# Swapping side chains on a minibinder for a DUF3368 protein

A phenylalanine stands out on this target's binding site, part of a nonpolar helical patch bordered by charged side chains. The target is a DUF3368 domain-containing protein from Cyanobacteriota, possibly just one domain of it, and the binder is a 63-residue helical minibinder. All structures and binding outcomes here are computed, and none is measured.

Target: MSIVSNTSPISNLAKVGRLSLMQKIYERILIPHAVHEELLDERAGETVVTAVQSATWLEVHLVQNQQLVAKLRNRVNIGEAEAIALAVEVGASRLLIDERLGRQAAKDLGLKITGILGILLFAKRQNLIEAVKPIMDDLISQANFRISSQLYADVLSEANE

Starting binder: SEEAERINERLKQGGRDAMRMYREGWSKEEVLRILEALKEKAKDPPPAWEFLEVLIDYVSLLN

Modelled complex:
């Protein structure tokens, strides 16, 4: 059972000091080379780079099907294109991805996807976190995560917070 | 406008009702089917569509 992730779910959780949550839920996550490069880029920030360098459970893979990557680049950036192509190539049970165009491209190829807010609701249900709200607030303030006030309220209502 | 807001709130309530069905013992597959049908009515980009996307992501992780 293989889980693949795009850049943003990893970088966002790293920025708020919660990257280990992914390890607790999934144990092992595959990332393509382009995603790994994005996470280690100086522009990602020292917090993200340090967390990713320590995360031995992130496995870096080269995407073999470069024709699929090139086709996907018409719709999405290179990190998303490689993450989607890797997920197809390894028969991933899930692709972790938040970007709207990338999510649609993945679904068009028959992939199962999950975004960061669904992960947080699941983590609370599994008692891996006590509350969703503090993490969402940190994502907004520290990771520049964009969420509408309506979605924020609706997610908290579902979490009973 | 007002009618659009009422439709969105009804679709969001449908999502909450689907989650209650899961808690009451309906299968993951039945609940996902309902959530997907609701999302089709929500049409991008109304607020109900975003919420239903999150619920689908969440339920897909459940047993």
């Amino acid at each position: 059972m293989s889980i693949v992730s795009n850049t943003s779910p990893i970088s966002n959780l790293a920025k708020v000091g919660r990257l280990s949550l992914m390890q607790k839920i999934y144990e092992r996550i595959l990332i393509p080379h382009a995603v790994h490069e994005e996470l280690l880029d100086e522009r990602a920030g020292e917090t993200v780079v340090t967390a990713v360098q320590s995360a031995t459970w992130l496995e870096v893979h080269l995407v073999q099907n470069q024709q699929l990557v090139a086709k996907l680049r018409n719709r999405v950036n290179i990190g998303e294109a490689e993450a989607i192509a890797l997920a197809v190539e390894v028969g991933a049970s899930r692709l972790l991805i938040d970007e709207r165009l990338g999510r649609q491209a993945a679904k068009d190829l028959g992939l199962k996807i999950t975004g960061i807010l669904g992960i947080l609701l699941f983590a609370k249900r599994q008692n891996l976190i006590e509350a969703v709200k503090p993490i969402m607030d940190d994502l907004i303030s520290q990771a520049n995560f964009r969420i509408s006030s309506q979605l924020y309220a609706d997610v908290l209502s579902e979490a009973n917070e | 406008s007002e009618e659009a807001e009422r439709i969105n709130e009804r679709l969001k309530q449908g999502g909450r009702d689907a989650m209650r069905m899961y808690r009451e013992g309906w299968s993951k597959e039945e609940v996902l089917r309902i959530l997907e049908a609701l999302k089709e009515k929500a049409k991008d980009p109304p607020p109900a569509w975003e919420f239903l996307e999150v619920l689908i992501d969440y339920v897909s992780l459940l047993n």

That phenylalanine is the target's Phe122. The binder's third helix lies across it and nearby Leu117 and Leu121, while its first helix meets the target's Asp154 and Glu158. Every swap below is in the binder, made on the best design so far.

## Trial 1: Lys39→Leu + Pro47→Ala + Ser60→Gly

Here the three swaps raise predicted binding. Leu39, in helix 2, removes a positive charge near the target's Lys107, plausibly easing repulsion. Ala47 keeps the loop's contact with the target's Gln150, and Gly60 keeps a backbone hydrogen bond to its Arg94. No swap can be credited alone, and all three carry forward.

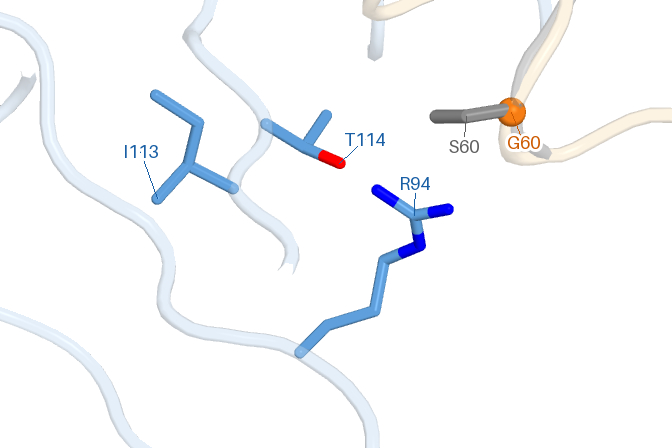
Ser60→Gly near Arg94, Ile113 and Thr114, with the old side chain gray, the new one orange and target residues blue. Dashes in these pictures mark polar contacts in a single prediction; a bond that most other predictions lack is treated as absent in the text.

## Trial 2: Lys12→Arg + Tyr58→Ala

By the model's reckoning, this variant is a weaker binder than the best design so far. Tyr58, in helix 3, covers the target's Leu121, Phe122 and Arg125, whereas alanine reaches only Gly118 and Leu121. Arg12, in helix 1, keeps the salt bridge to the target's Asp154 but loses the hydrogen bond to Gln150. The missing ring is the likelier cost.

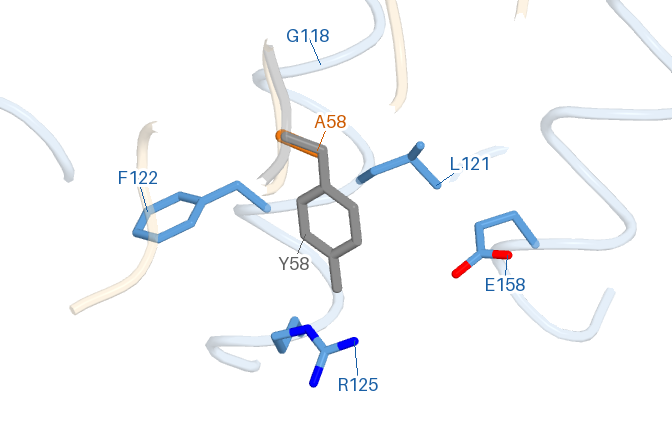
Tyr58→Ala beside the target's Leu121, Phe122 and Arg125.

## Trial 3: Tyr22→Phe + Leu62→Met

This variant is predicted to bind on par with the best design so far. Tyr22 only grazes the target's Arg125, so there is little to lose. Near the binder's tail, methionine takes over leucine's contacts with the target's Phe122 and Arg125, as a similarly sized nonpolar residue might. Neither swap is kept.

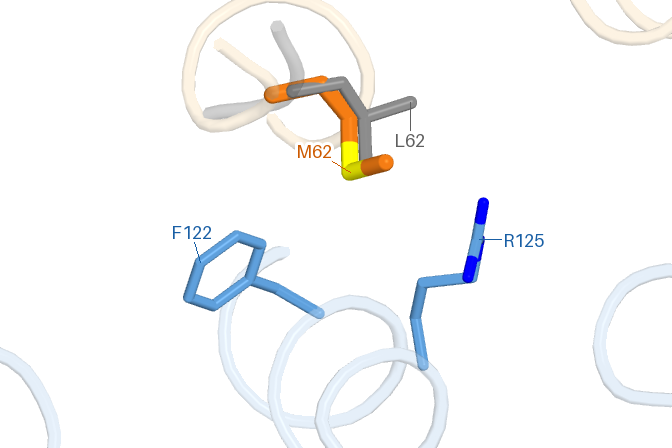
Leu62→Met beside the target's Phe122 and Arg125.

## Trial 4: Met19→Gln + Tyr58→Asp

Modeling suggests that the binder loses much of its affinity with these swaps. Met19 had rested against the target's Glu158, but the variant cannot be placed reliably, so its new contacts are unknown. A short, charged aspartate would probably be a poor cover for the target's Leu121 and Phe122.

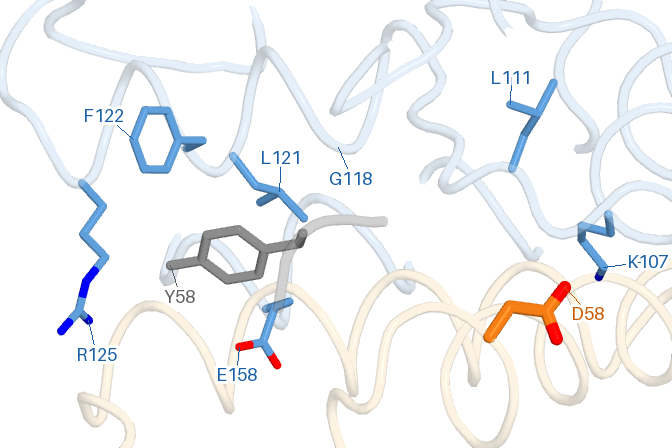
Tyr58→Asp, laid onto the earlier design's pose, near the target's Leu121, Phe122 and Arg125.

## Trial 5: Tyr58→Lys + Leu61→Phe

With these swaps, binding is expected to fall sharply. Again the model finds no trustworthy arrangement. Both original residues touch the target's Phe122, and Leu61 also meets Arg94 and Thr114. Lysine would bring positive charge near the target's Arg125, and phenylalanine may crowd leucine's space.

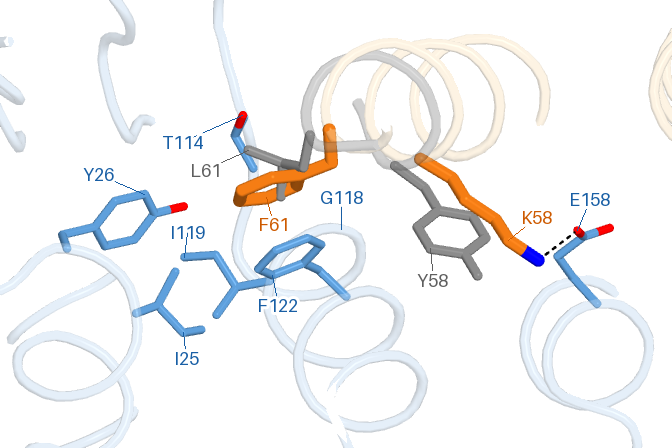
Leu61→Phe and Tyr58→Lys near the target's Tyr26, Ile119 and Phe122.

## Trial 6: Arg23→Glu + Tyr58→Asn

Here the pair greatly lowers predicted binding. Position 23, in helix 1, trades a salt bridge with the target's Glu158 for one with Arg125. Asn58 touches only the target's Leu121, giving up Phe122 and Arg125. Even an uncharged polar group seems ill suited there, though the charge reversal may contribute.

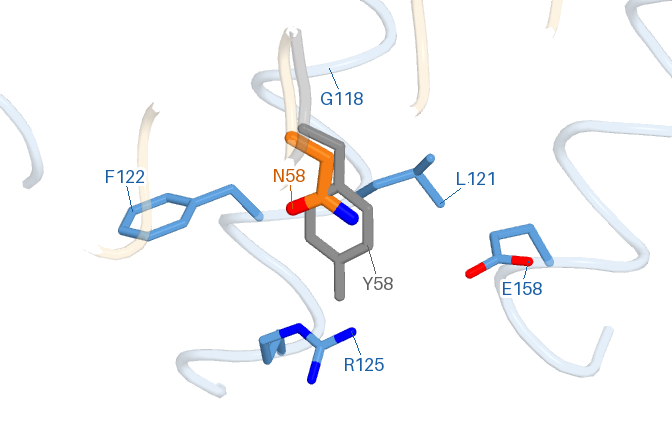
Tyr58→Asn beside the target's Leu121, Phe122 and Arg125.

## Trial 7: Ala47→Met + Phe51→Gln

The model rates this variant a weaker binder than the best design so far. Met47 still meets the target's Gln150. Gln51, in helix 3, stays against the target's Asp154 but loses phenylalanine's contact with Leu151, and the binder's Arg16 loses its salt bridge to Asp154. Replacing a ring with an amide may leave this end less well sealed.

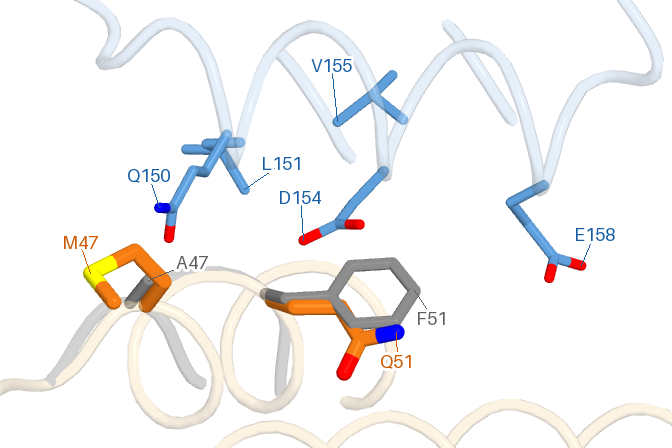
Phe51→Gln and Ala47→Met near the target's Gln150, Leu151 and Asp154.

## Trial 8: Arg16→Tyr + Tyr22→Leu + Asp44→Leu

This variant is predicted to bind more weakly than the best design so far. Tyr16 hydrogen-bonds to the target's Asp154 and touches Ser157, but gives up arginine's salt bridge. Leu44 cannot pair with the target's Arg100 as aspartate did, and Leu22 only brushes Arg125. The binder's Lys12 also loses its hydrogen bond to Gln150, so several small losses may add up.

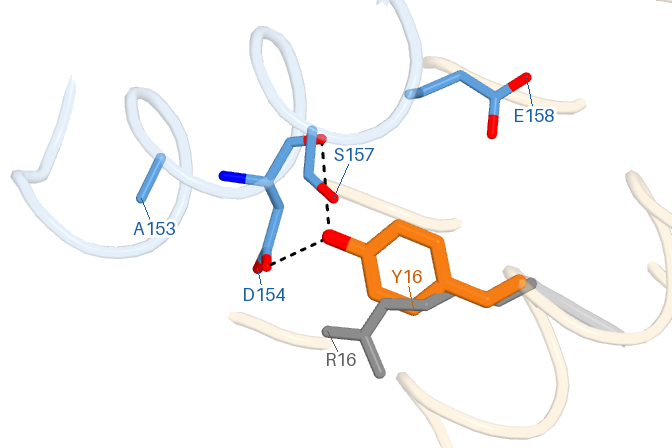
Arg16→Tyr beside the target's Asp154 and Ser157.

## Trial 9: Glu50→Val + Asp57→Gln

Modeling points to a large loss of affinity. Asp57, midway along helix 3, forms a salt bridge with the target's Arg103 and a hydrogen bond to the Gly115 backbone. Glutamine keeps the hydrogen bond and touches Ile113 and Thr114, but has no charge to offer Arg103. Val50 still contacts the target's Leu151 while losing glutamate's hydrogen bond to Ser148.

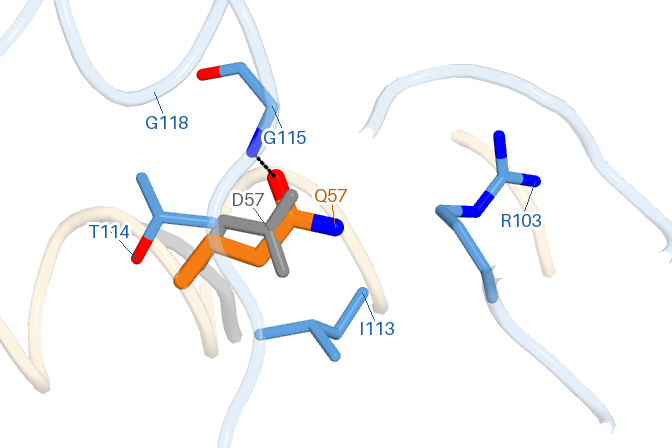
Asp57→Gln among the target's Arg103, Thr114 and Gly115.

## Trial 10: Ala47→Leu + Asp57→His

Binding is expected to drop steeply relative to the best design so far. Leu47 loses touch with the target's Gln150. Histidine, like glutamine, keeps the bond to the target's Gly115 but loses the Arg103 salt bridge. Two large losses sharing this feature suggest that position 57 needs its negative charge.

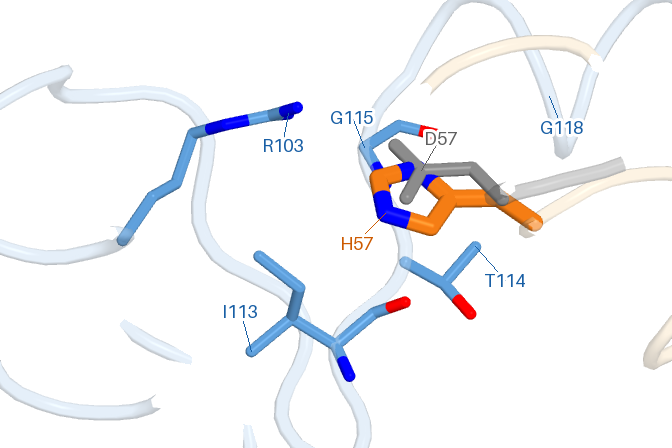
Asp57→His among the target's Arg103, Thr114 and Gly115.

## Trial 11: Leu39→Tyr + Phe51→Leu + Leu61→Ala

Here the swaps cut predicted binding severely. Tyr39 gains a hydrogen bond to the target's Lys107, while Leu51 keeps the target's Asp154 and loses Leu151. Ala61 hardly reaches the target's Arg94, Thr114 and Phe122, and the binder's neighboring Leu62 slips off Arg125. Shrinking position 61 probably leaves a gap beside Phe122.

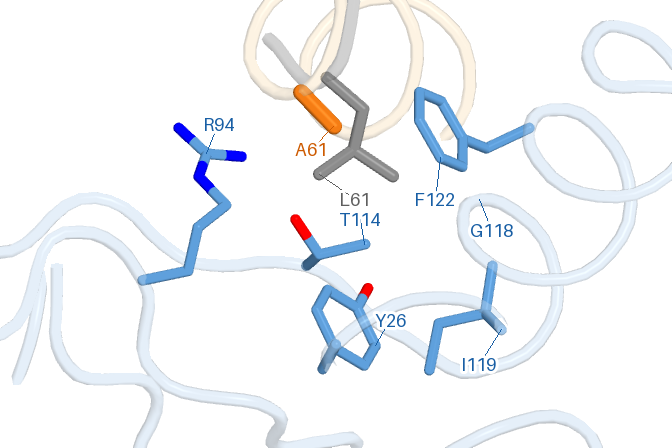
Leu61→Ala near the target's Arg94, Thr114 and Phe122.

## Trial 12: Leu39→Lys + Phe51→Leu + Val59→Leu

By the model's reckoning, this variant binds about as well as the best design so far, and it is not kept. Position 59 has no lasting target contact either way, and Lys39 restores the like charge near the target's Lys107, so that repulsion looks mild. Leu51 again loses the target's Leu151, and the binder's Arg16 loses its salt bridge. Tolerance of Leu51 here points toward Ala61 or Tyr39 as the previous trial's problem.

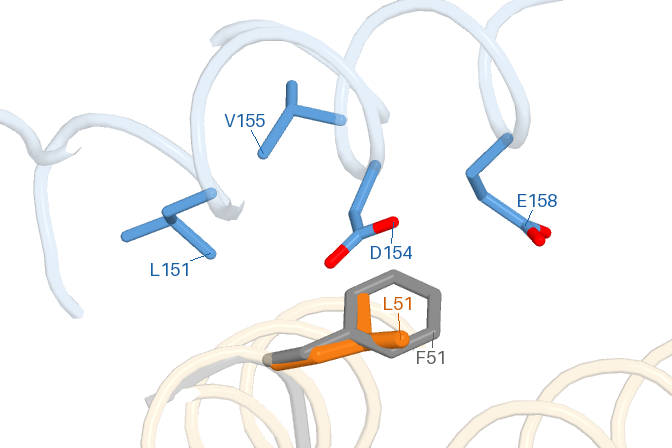
Phe51→Leu near the target's Leu151 and Asp154.

## Trial 13: Met19→Ser + Glu50→Asp + Gly60→Trp

This variant is expected to bind far more weakly than the best design so far. Ser19 replaces methionine's packing against the target's Glu158 with a hydrogen bond, and Asp50 keeps the target's Leu151 but loses Ser148. Trp60 keeps the backbone bond to the target's Arg94 and adds contact with Arg94 and Lys112. Its bulk may disturb the helix's seating, but the contacts do not settle the cause.

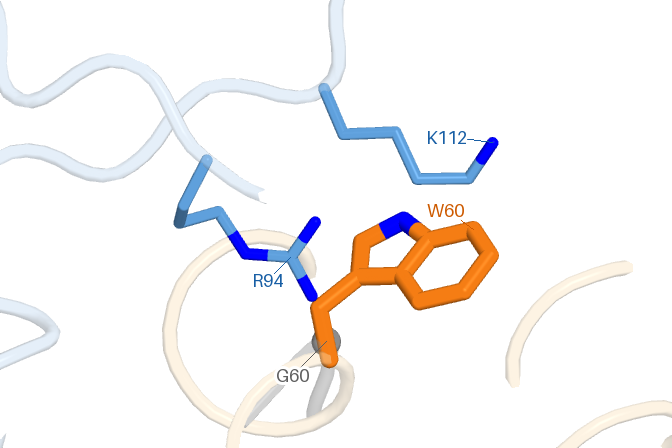
Gly60→Trp beside the target's Arg94 and Lys112.

## Trial 14: Arg33→Glu + Trp49→Tyr

Modeling suggests that the binder retains its affinity. Position 33, in helix 2, makes no consistent target contact with either charge. Trp49 leans on the target's Arg100, whereas tyrosine only skims Gln104 and Lys107. That contact appears dispensable, though neither swap carries forward.

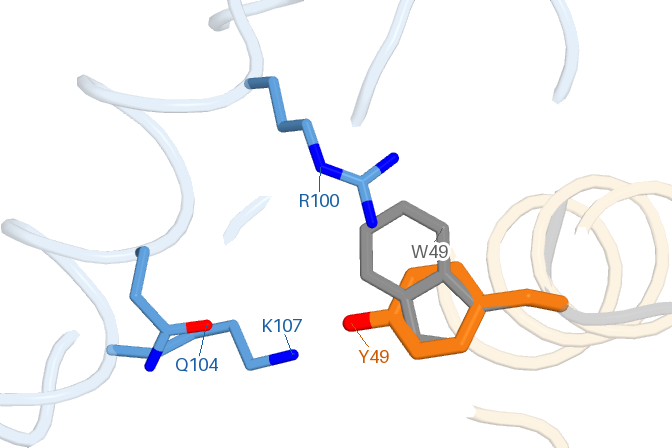
Trp49→Tyr near the target's Arg100, Gln104 and Lys107.

## Trial 15: Lys12→Tyr + Ala47→Ser

With this pair, binding is expected to decrease greatly. Tyr12 lies against the target's Gln150 and Asp154, but loses lysine's hydrogen bond to the first and salt bridge to the second. Ser47 drops away from Gln150. A ring seems a poor substitute for positive charge opposite Asp154.

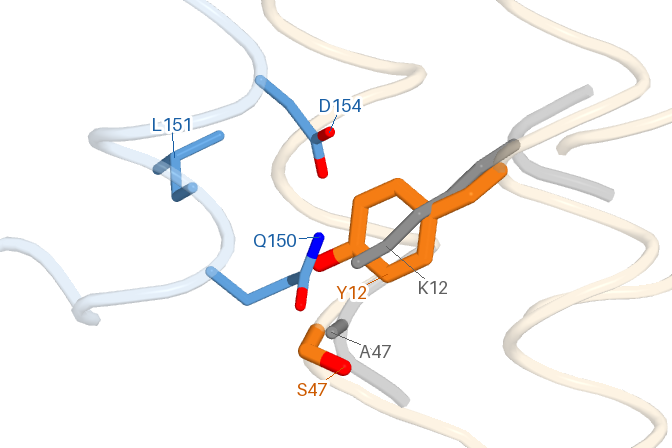
Lys12→Tyr and Ala47→Ser near the target's Gln150 and Asp154.

## Trial 16: Asp44→Lys + Leu55→Gln

Here the swaps lower predicted binding by a wide margin. Lys44 loses the loop's salt bridge to the target's Arg100, but that bridge also vanishes in trials 3 and 14, where predicted binding holds. Gln55, in helix 3, hydrogen-bonds to the target's Glu158 where leucine made nonpolar contact, and the binder's Arg23 loses its salt bridge to Glu158. That rearrangement may be the larger cost.

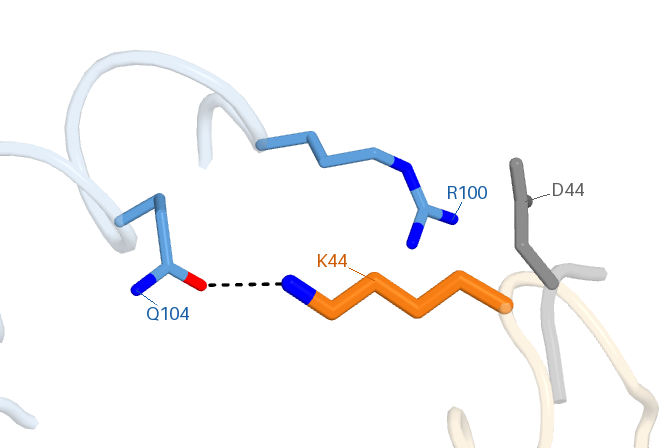
Asp44→Lys near the target's Arg100 and Gln104.

## Trial 17: Arg23→Asn + Glu53→Tyr + Tyr58→Val

The model judges this variant a weaker binder than the best design so far. Asn23 exchanges the salt bridge to the target's Glu158 for a hydrogen bond to Arg125. Tyr53 touches the target's Lys107 and Ile113 but forfeits glutamate's bridges to Arg103 and Lys107. Val58, like alanine, reaches only Gly118 and Leu121. Small nonpolar residues seem less damaging at 58 than polar ones, although each comes with other swaps.

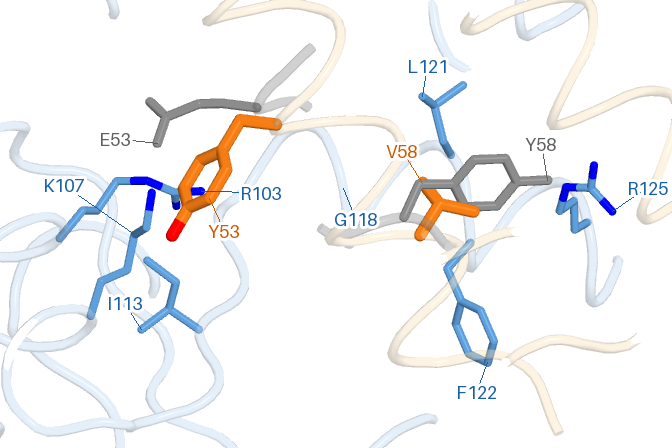
Tyr58→Val and Glu53→Tyr near the target's Arg103, Lys107, Leu121 and Phe122.

## Trial 18: Asn8→Thr + Glu50→Asp

This variant is predicted to bind more strongly than the best design so far, and both swaps carry forward. Position 8, in helix 1, has no stable target contact before or after. Asp50 stays against the target's Leu151 but loses the Ser148 hydrogen bond, and the binder's Asp44, Ala47 and Phe51 each shed a contact. The contacts do not explain the gain, but it makes Asp50 an unlikely culprit in trial 13.

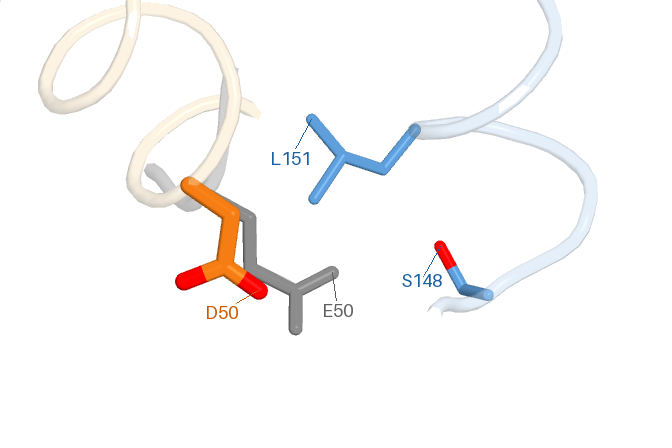
Glu50→Asp beside the target's Ser148 and Leu151.

## Trial 19: Asp50→Ser + Phe51→Met + Leu62→Val

Modeling suggests that the binder loses a great deal of affinity. Yet all three positions keep their partners on the target: Ser50 meets Leu151, Met51 meets Asp154, and Val62 meets Phe122 and Arg125. The smaller side chains may fit less snugly, but the contacts leave the loss unexplained.

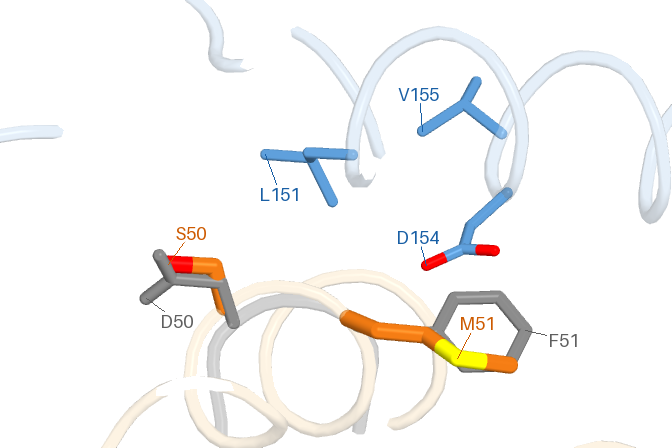
Phe51→Met and Asp50→Ser near the target's Leu151 and Asp154.

## The final design and the target's preferences

The best design overall comes from trial 18 and carries Asn8→Thr + Lys39→Leu + Pro47→Ala + Glu50→Asp + Ser60→Gly. It is predicted to bind better than the start, with a confidently modeled interface.

Final binder: SEEAERITERLKQGGRDAMRMYREGWSKEEVLRILEALLEKAKDPPAAWDFLEVLIDYVGLLN

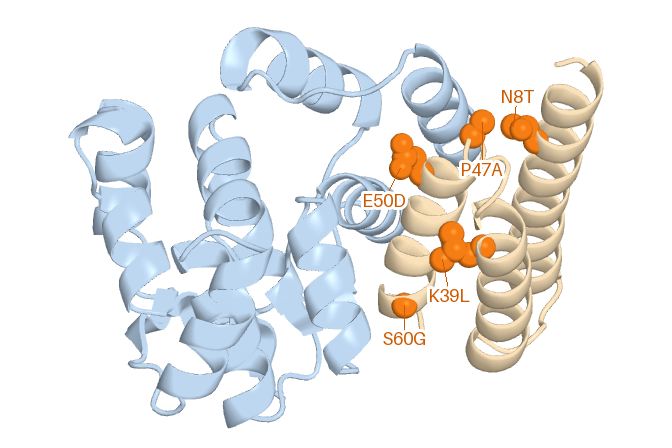
The final complex, with the target pale blue, the binder pale orange and side chains that differ from the start as orange spheres.

Since swaps always come in groups, preferences at single positions are inferences. The predictions favor a nonpolar core on the binder's third helix: Val54 against the target's Leu117, Tyr58 across Leu121, Phe122 and Arg125, and Leu61 and Leu62 around Phe122. Methionine appears acceptable at 62, as does leucine at 51.

Around that core, they favor complementary charges: Asp57 and Glu53 facing the target's Arg103, with Glu53 also reaching Lys107, Lys12 facing Asp154, and Arg23 facing Glu158. They also favor keeping Met19 and Leu55 nonpolar beside Glu158, position 60 small, and aspartate at 50. The salt bridges from the binder's Arg16 and Asp44 look optional.

The predictions argue against shrinking Tyr58 or making it charged or more polar, resizing Leu61, and removing the charge from Asp57 or Lys12. An added hydrogen bond or contact is no assurance of better predicted binding when it comes at the expense of these features.